Side-chain swaps in a nanobody against a DUF2493 domain-containing protein

The surface covered by this binder lies on a DUF2493 domain-containing protein from Hyphomicrobiales. It takes in the end of a helix near the C-terminus, the short loop and strand that follow, and parts of a neighboring strand and an earlier helix. The binder is a nanobody of 115 residues, numbered sequentially along the chain and not by an antibody convention. All structures and outcomes come from computational assessment of the interface, not from experiment.

Target sequence: MTKALICGGRNVGRTDPRVAGSQAGLELRKASAERMFVSKKMDELHQAKNFTLIIAGNEGGAERLGAQWGAANKVVVQLFERKKSSRESVIQRNTRMLDEAAPELVIAFGGGESTQALLVEANRRGVAVLEFALPKD

Starting binder: EVQLVESGGGLVQTGDSLRLSCAASGSLSGLYSMAWFRQAPGKQRELVARVKVSGDLMYADFAKVRFTISRDTAKQTVYLQMSSLRPEDTAVYYCAVQLEADMYWGQGTQVTVSS

Co-folded model of the target and the binder:
């Protein structure tokens, strides 16, 4: 029974509406493959860990897919939006997720520097970390 | 099931060296990382050093110069060599293993550094 934080790239599972022509077809297949990959990994981990809470930011990509997966699988979802009143940064919001929700597992799908900073901080706190590269094709 | 046994703690003087070891007594079939954490009285548990699955090493800032982590994969054992010990290093030192999605902790070994 595990509280899991889902993070990663903001573009995971998404298409860029500016892409046209034959590149639009490739973009759609890439996004679909990414969504299927995330769903499959979440299913496998849920079967092994019996998630009781999904913790995620609400800024798109991997975070949105994690939240959507939780809702679809009847797992409670706790969303952490950046606080505008305090001009909270992504890094500060991620720290707040670790402080307030106290995840036992952090799962990352792709992502950049803010995701890596979250993984480093989770490791520093002794929270288990799983990092998945996105499928290329 | 994984069980971790730490050893090597004790009472030492400022400037001394000490080597901690931690052996896993269960099967670590799969990808795993091993780490040392410490907890001083009244403080939160904090990472000292980690050997990642890749073999790459990660150190807390306070440990980078004075401490060395190493792993013996064949013995499923992780070591922490501590040099130039200071009173502020006094803490219970915990071994930790992440095996896949699971985190395992040892019972801890006390390190006390006197003036």
């Amino acid at each position: 029974m595990t509280k899991a934080l889902i993070c990663g790239g903001r573009n995971v599972g998404r298409t860029d509406p500016r892409v046209a022509g034959s590149q639009a077809g490739l973009e759609l297949r890439k996004a679909s493959a990414e969504r299927m990959f995330v769903s499959k990994k979440m299913d496998e981990l849920h079967q092994a860990k019996n998630f009781t809470l999904i913790i995620a930011g609400n800024e798109g990509g991997a975070e949105r897919l994690g939240a959507q997966w939780g809702a679809a699988n009847k797992v409670v979802v706790q969303l952490f939006e950046r606080k505008k009143s305090s001009r909270e940064s992504v890094i500060q919001r991620n720290t707040r997720m670790l402080d307030e929700a106290a995840p036992e597992l952090v799962i990352a799908f792709g992502g950049g520097e803010s995701t890596q900073a979250l993984l480093v901080e989770a490791n520093r706190r002794g929270v288990a970390v799983l990092e998945f590269a996105l499928p290329k094709d | 099931e994984v069980q971790l046994v730490e050893s090597g703690g004790g009472l030492v003087q400022t400037g001394d060296s000490l080597r901690l070891s931690c052996a896993a007594s269960g099967s670590l079939s799969g990808l795993y990382s091993m780490a040392w954490f410490r907890q001083a009285p009244g403080k939160q548990r904090e990472l000292v050093a980690r050997v990642k699955v890749s073999g790459d090493l990660m150190y807390a800032d306070f440990a980078k110069v004075r401490f060395t982590i190493s792993r013996d994969t064949a013995k499923q054992t992780v070591y922490l060599q501590m040099s130039s010990l200071r009173p502020e290093d006094t803490a219970v030192y915990y071994c930790a293993v992440q095996l896949e999605a699971d985190m395992y902790w040892g019972q801890g070994t006390q390190v006390t550094v006197s003036s």

In the starting model, binder framework residues F37 and W105 rest on target G126, while binder L47 lies against target R124 and shares a backbone hydrogen bond with it. From CDR2, R50 and M58 meet target N123. From CDR3, Q98 reaches target A128 and V129, A101 and D102 meet target K49, and M103 touches target G126. This design is the first running best, and each mutant is made from the running best at that point.

(1) After a swap of Y to N at position 32, in CDR1, the binder is predicted to bind tighter. The tyrosine has no steady contact with the target, whereas the asparagine hydrogen-bonds to the backbone of target V129. A short amide plausibly suits the exposed backbone of this strand better than a bulky ring does. Binder M103 also shifts from target G126 to A128. N32 is carried forward.

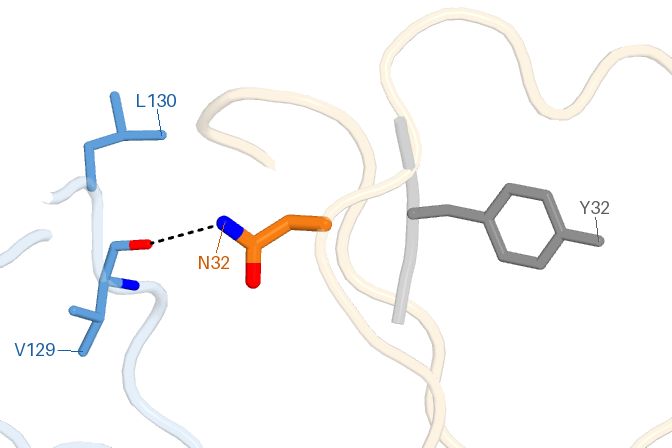
Y to N at position 32, with the old side chain in gray, the new one in orange and target V129 and L130 in blue. Only one of the repeated predictions is pictured each time, with dashes for its possible hydrogen bonds; some don't hold up in repeat predictions, and the text doesn't count them.

(2) With M to H at position 103, in CDR3, predicted binding goes down sharply. The methionine lies against target A128, but the mutant cannot be placed on the target with confidence, so its contacts are unknown. A flexible, nonpolar chain may fit this small hydrophobic spot in a way that a rigid, polar ring cannot. M103 stays.

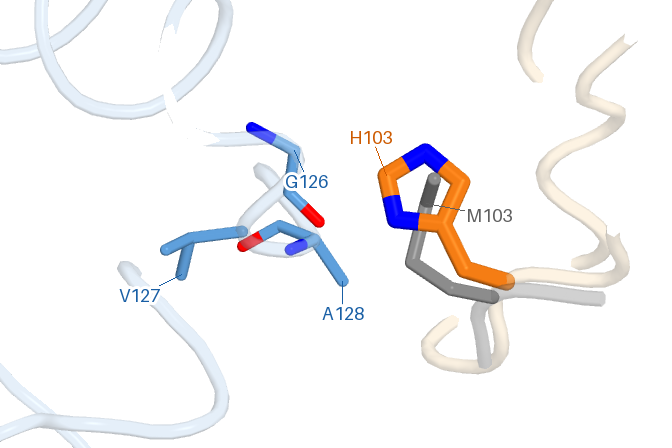
M to H at position 103, beside target G126, V127 and A128.

(3) With Q to V at position 98 and M to V at position 103 in place, the target is predicted to be engaged far worse than by the running best. In CDR3, Q98 contacts target A128 and V129 and hydrogen-bonds to the V129 backbone, while M103 rests on target A128. The mutant has no dependable bound arrangement. Valine can supply neither the amide of glutamine nor the reach of methionine, although the loss cannot be assigned to either swap alone. Both are dropped.

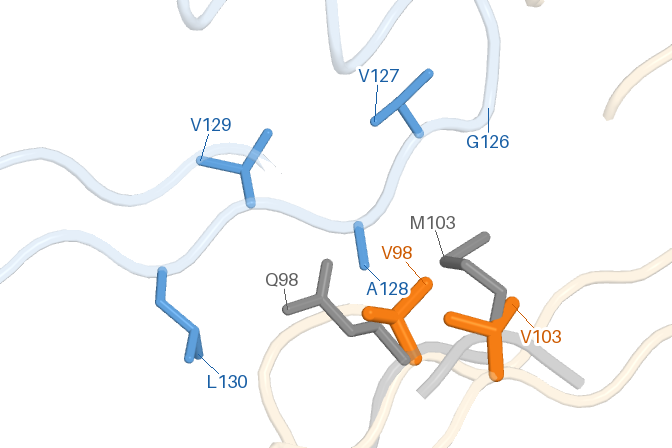
Q to V at position 98 and M to V at position 103, laid onto the earlier design's pose along target G126 to L130.

(4) The mutant with M to Q at position 58, in CDR2, is modelled to engage the target about as strongly as the running best does. Methionine lies across target V120, N123 and R124, which glutamine only grazes. That packing seems to contribute little, or else a neutral side chain of similar length is an adequate substitute. The running best keeps M58.

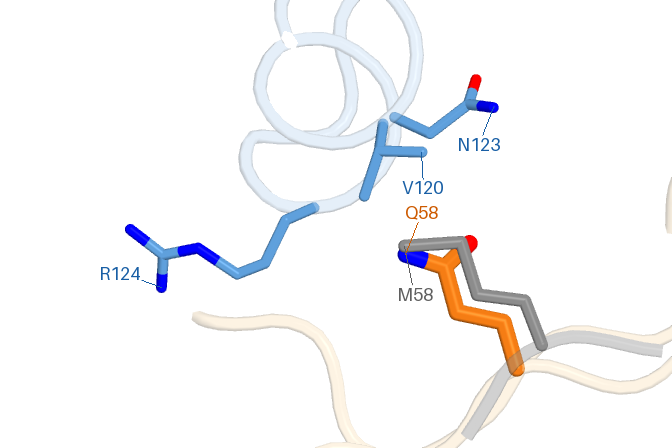
M to Q at position 58, facing target V120, N123 and R124.

(5) One would expect the mutant with D to N at position 102, in CDR3, to bind the target about as tightly as the running best. The salt bridge from aspartate to target K49 becomes a hydrogen bond from asparagine. The negative charge thus appears dispensable, as it often is in surface ion pairs that compete with water. D102 remains.

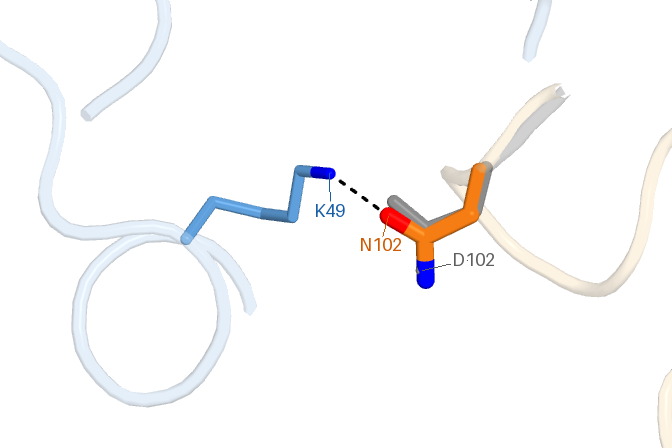
D to N at position 102, next to target K49.

(6) After a swap of E to W at position 100, in CDR3, the binder is expected to bind tighter. Glutamate only brushes target L130, whereas tryptophan settles against L45 and A48 on the target's earlier helix. The broad indole ring probably covers nonpolar surface that a carboxylate cannot use. Binder M103 also regains its contact with target G126. This mutant, carrying N32 and W100, becomes the running best.

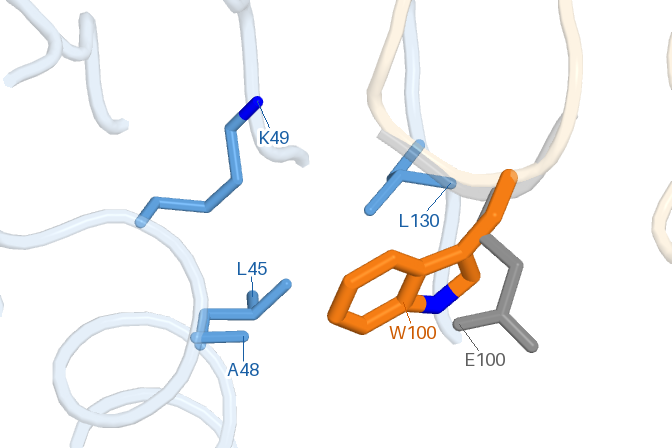
E to W at position 100, among target L45, A48, K49 and L130.

(7) When M to Q at position 58 is made again, now alongside W100, predicted binding stays roughly where it is. As before, close contact with target V120, N123 and R124 gives way to a light touch. The added packing in CDR3 does not seem to alter what this CDR2 position tolerates, and the swap is not adopted.

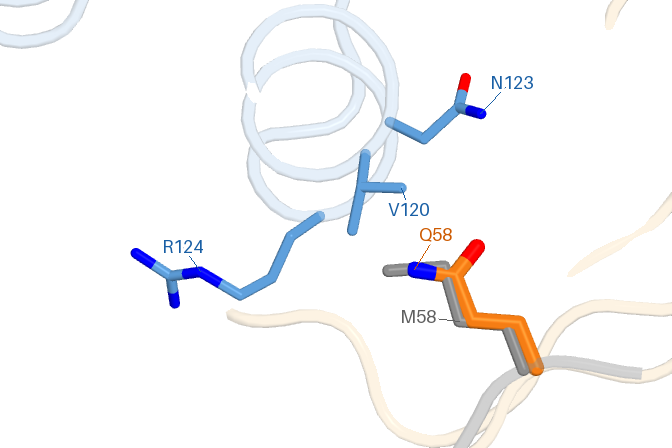
M to Q at position 58, shown with target V120, N123 and R124.

(8) With R to Y at position 50 and D to N at position 102 in place, the target is expected to be engaged far worse than by the running best. R50, in CDR2, lies against target N123 and hydrogen-bonds to its backbone, while binder D102 pairs with target K49. No reliable complex emerges for the mutant. Because N102 alone makes little difference in mutant 5, suspicion falls on the tyrosine, whose stiff ring may be unable to follow the path of the arginine. That comparison predates W100, however, so it is only suggestive. Neither swap is kept.

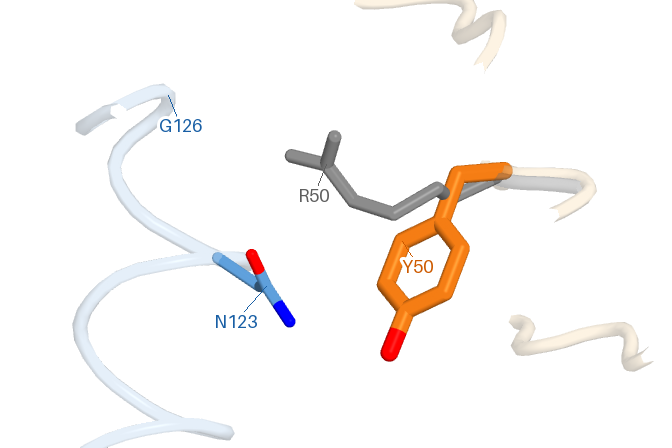
R to Y at position 50, laid onto the earlier design's pose near target N123 and G126.

(9) The mutant with R to K at position 50 and D to F at position 102 is predicted to engage the target more strongly than the running best does. Lysine preserves a long, positive side chain and hydrogen-bonds to target N123. Phenylalanine gives up the salt bridge and lies against target A48 and K49, presumably using the hydrocarbon part of that lysine as a nonpolar surface. Elsewhere, binder A101 gains a backbone hydrogen bond to target K49, and the backbone bond between binder L47 and target R124, seen at the start, reappears. Binder M58, A101 and M103 lose their contacts with target R124, L105 and G126, respectively. Neither swap can be credited alone, and both K50 and F102 join the running best.

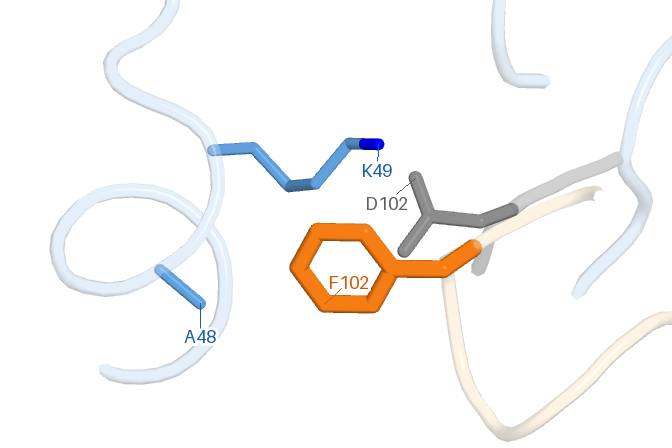
D to F at position 102, beside target A48 and K49.

(10) One would expect the mutant with F to L at position 102 to bind the target much more weakly than the running best. Leucine still touches target K49 but no longer reaches A48. Binder A101 loses its backbone hydrogen bond to target K49 and returns to target L105. Hydrophobicity alone therefore seems insufficient, and the larger, flat ring may both span the helix surface and hold the adjacent backbone in place. F102 stays.

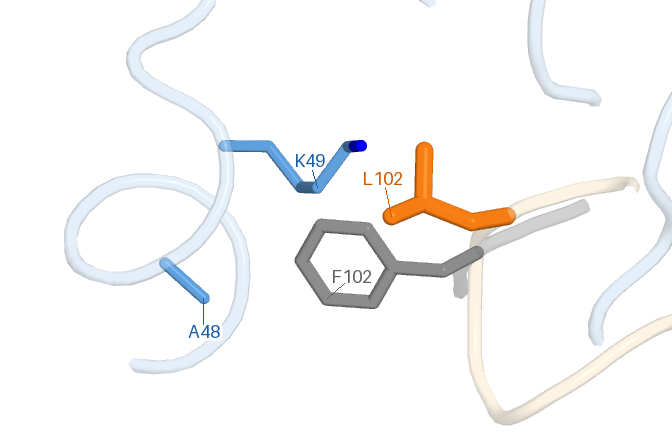
F to L at position 102, with target A48 and K49.

(11) After swaps of W to E at position 100 and F to D at position 102, which restore both starting residues, the binder is predicted to bind more loosely. Aromatic packing on target L45, A48 and K49 is replaced by a glancing contact with target L130 and the old salt bridge. Binder A101 again exchanges its hydrogen bond for contact with target L105. The ion pair apparently does not make up for the rings, though it may explain why this loss is milder than that with leucine at position 102. Both aromatic residues are retained.

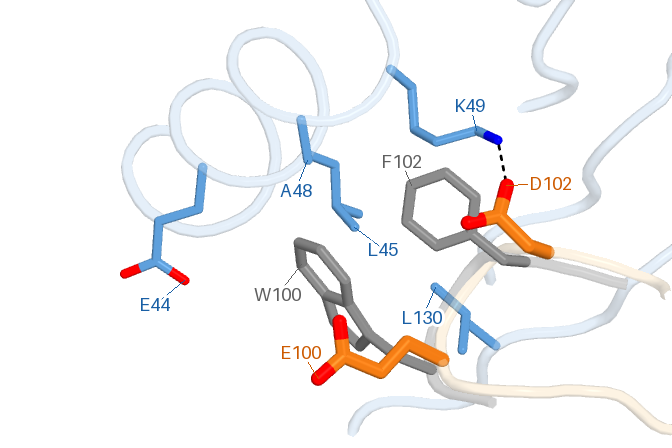
W to E at position 100 and F to D at position 102, with target E44, L45, A48, K49 and L130.

(12) With A to G at position 101, in CDR3, computed binding falls steeply. Alanine sits against target K49 and hydrogen-bonds to it through the backbone, whereas the glycine mutant finds no convincing placement. Glycine could in principle make the same bond, so the likelier causes are the missing methyl group and greater freedom in the loop between the two aromatic residues. A101 is kept.

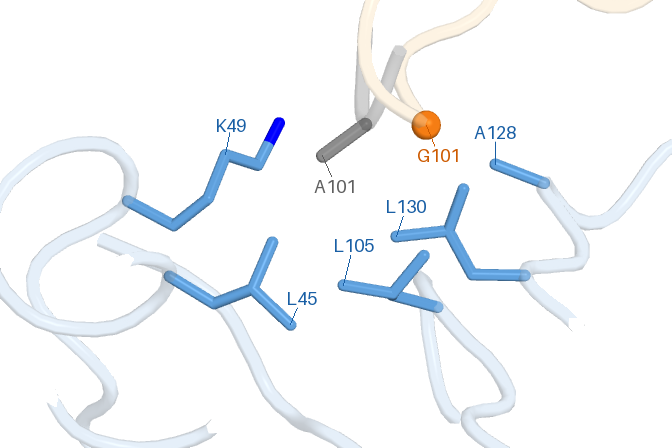
A to G at position 101, laid onto the earlier design's pose among target L45, K49, L105, A128 and L130.

(13) With M to D at position 58 in place, the target is predicted to be engaged worse than by the running best. By this stage the methionine rests only on target N123, and aspartate makes no lasting contact at all. Since glutamine loosens this contact without evident cost in earlier designs, the negative charge may matter more than the lost packing. M58 stays.

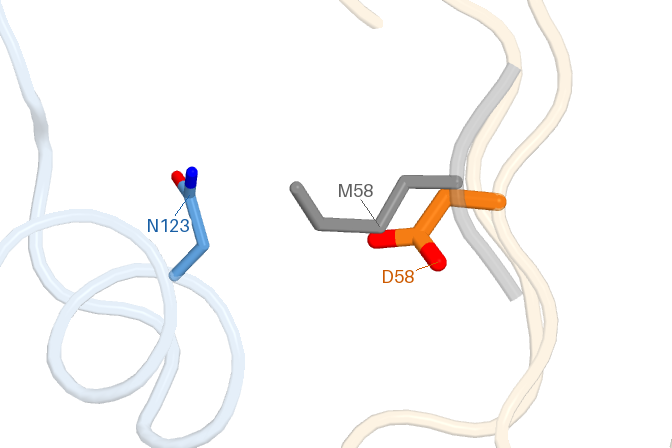
M to D at position 58, near target N123.

(14) The mutant with K to G at position 50 is modelled to engage the target much less strongly than the running best does. Removing the side chain removes the hydrogen bond to target N123, and the only contact gained is between binder A101 and target L105. The result suggests that position 50 is an important anchor on this helix, although glycine may also loosen the binder's own backbone. K50 is retained.

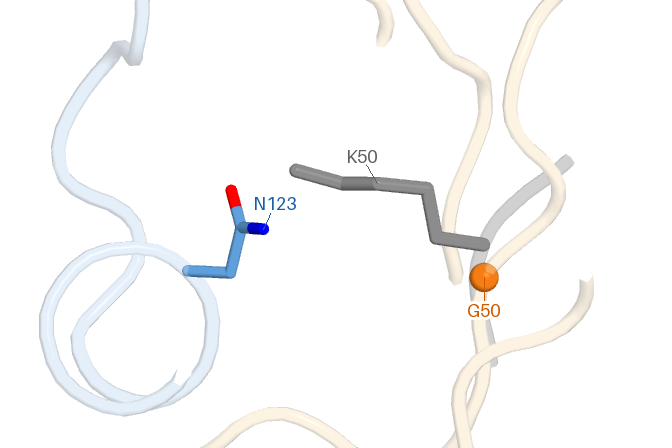
K to G at position 50, opposite target N123.

(15) One would expect the mutant with W to H at position 100 and M to H at position 103 to bind far more weakly than the running best. Tryptophan covers target L45 and A48 and methionine covers target A128, but with polar rings in their places the binder's position becomes uncertain. H103 alone has a similar effect in mutant 2 and could account for the whole loss, so little can be concluded about H100. Both swaps are discarded.

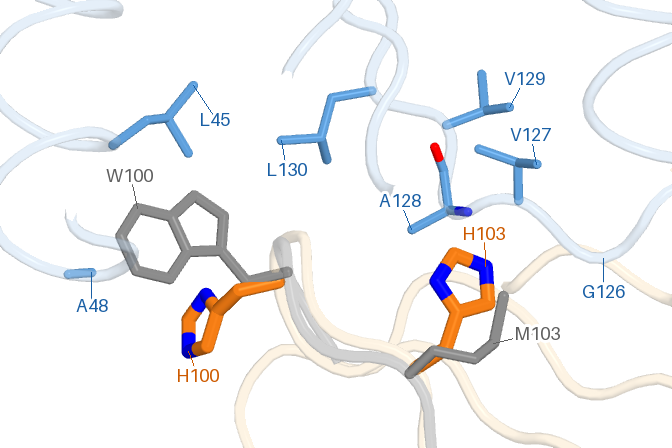
W to H at position 100 and M to H at position 103, laid onto the earlier design's pose with target L45, A48 and G126 to L130.

(16) After a swap of A to V at position 101, the binder is expected to bind much more loosely. Valine touches target K49 and L105, but the backbone hydrogen bond to K49 is gone, and binder F102 loses target A48. The branched side chain probably displaces the loop enough to unseat its neighbor. Taken with the glycine result, this points to a narrow size preference, and A101 remains.

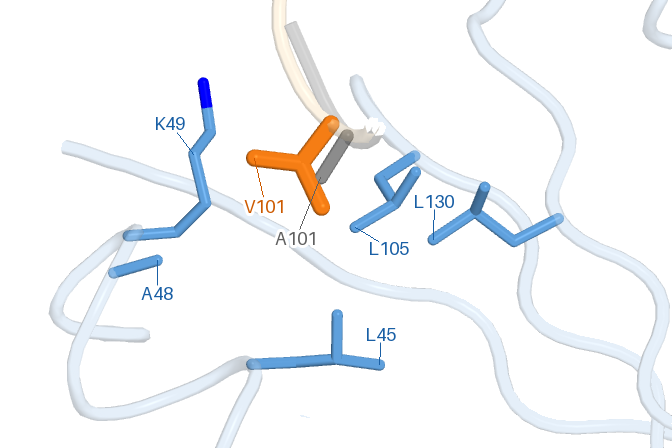
A to V at position 101, among target L45, A48, K49, L105 and L130.

(17) With M to Q at position 58 and M to W at position 103, predicted binding drops greatly. The methionines rest on target N123 and A128, respectively, and the mutant yields no trustworthy complex to compare with them. Q58 is tolerated in earlier designs, which makes the tryptophan the likelier cause, perhaps through crowding against the target's loop and strand. Neither swap is tested alone in this background, and neither is carried forward.

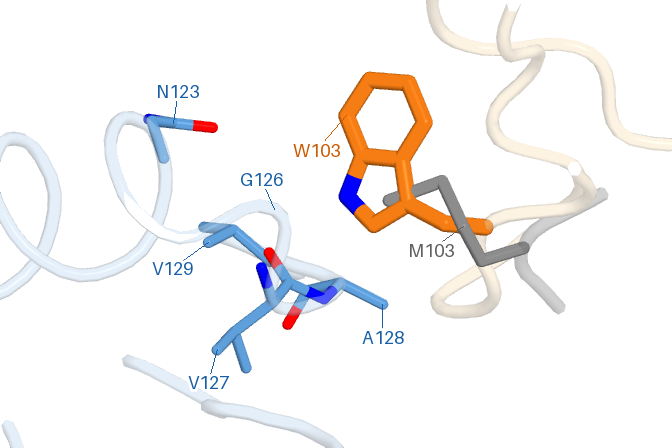
M to W at position 103, laid onto the earlier design's pose beside target N123 and G126 to V129.

(18) With M to E at position 58 in place, the target is expected to be engaged far worse than by the running best. Glutamate only skims target N123, where methionine makes close contact. Its shape resembles that of the tolerated glutamine, so charge is again the probable liability, with the caveat that glutamine alone is tested only before K50 and F102 arrive. The contacts do not explain why glutamate fares worse than aspartate. M58 is kept.

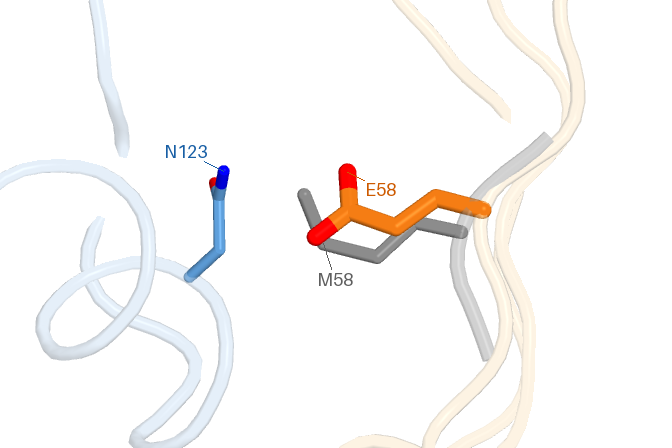
M to E at position 58, beside target N123.

The best design overall is mutant 9, which has a confidently modelled interface and is predicted to bind far better than the starting binder. It carries Y to N at position 32, R to K at position 50, E to W at position 100 and D to F at position 102.

Final binder: EVQLVESGGGLVQTGDSLRLSCAASGSLSGLNSMAWFRQAPGKQRELVAKVKVSGDLMYADFAKVRFTISRDTAKQTVYLQMSSLRPEDTAVYYCAVQLWAFMYWGQGTQVTVSS

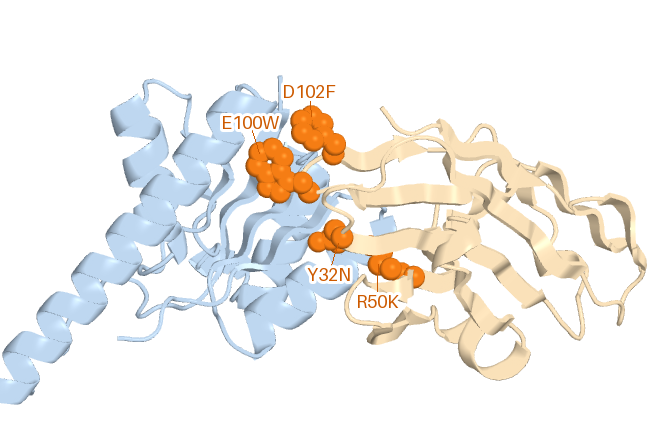
The whole final complex, with the target in pale blue, the binder in pale orange and the side chains that differ from the start as orange spheres.

Against this target, the predictions favor a CDR3 that lays aromatic side chains at positions 100 and 102 over the helix bearing target L45, A48 and K49, with an alanine between them whose backbone can hydrogen-bond to K49. Along the target's strand, they favor a flexible, nonpolar methionine at binder position 103 against A128, together with binder Q98 bonded to the V129 backbone, although Q98 is never varied alone. Asparagine is preferred to tyrosine at binder position 32, even though its hydrogen bond is not among the steady contacts of the final model. At target N123, the preference is for a long, positive hydrogen-bond donor at binder position 50 and an uncharged residue at position 58. Framework residues F37, L47 and W105 complete the interface around target R124 and G126 and remain untested.

The predictions argue against acidic residues at binder position 58, glycine or probably tyrosine at 50, glycine or valine at 101, and leucine at 102. They also argue against replacing the binder's M103, since every mutant that does so, alone or with another swap, is predicted to bind far more weakly.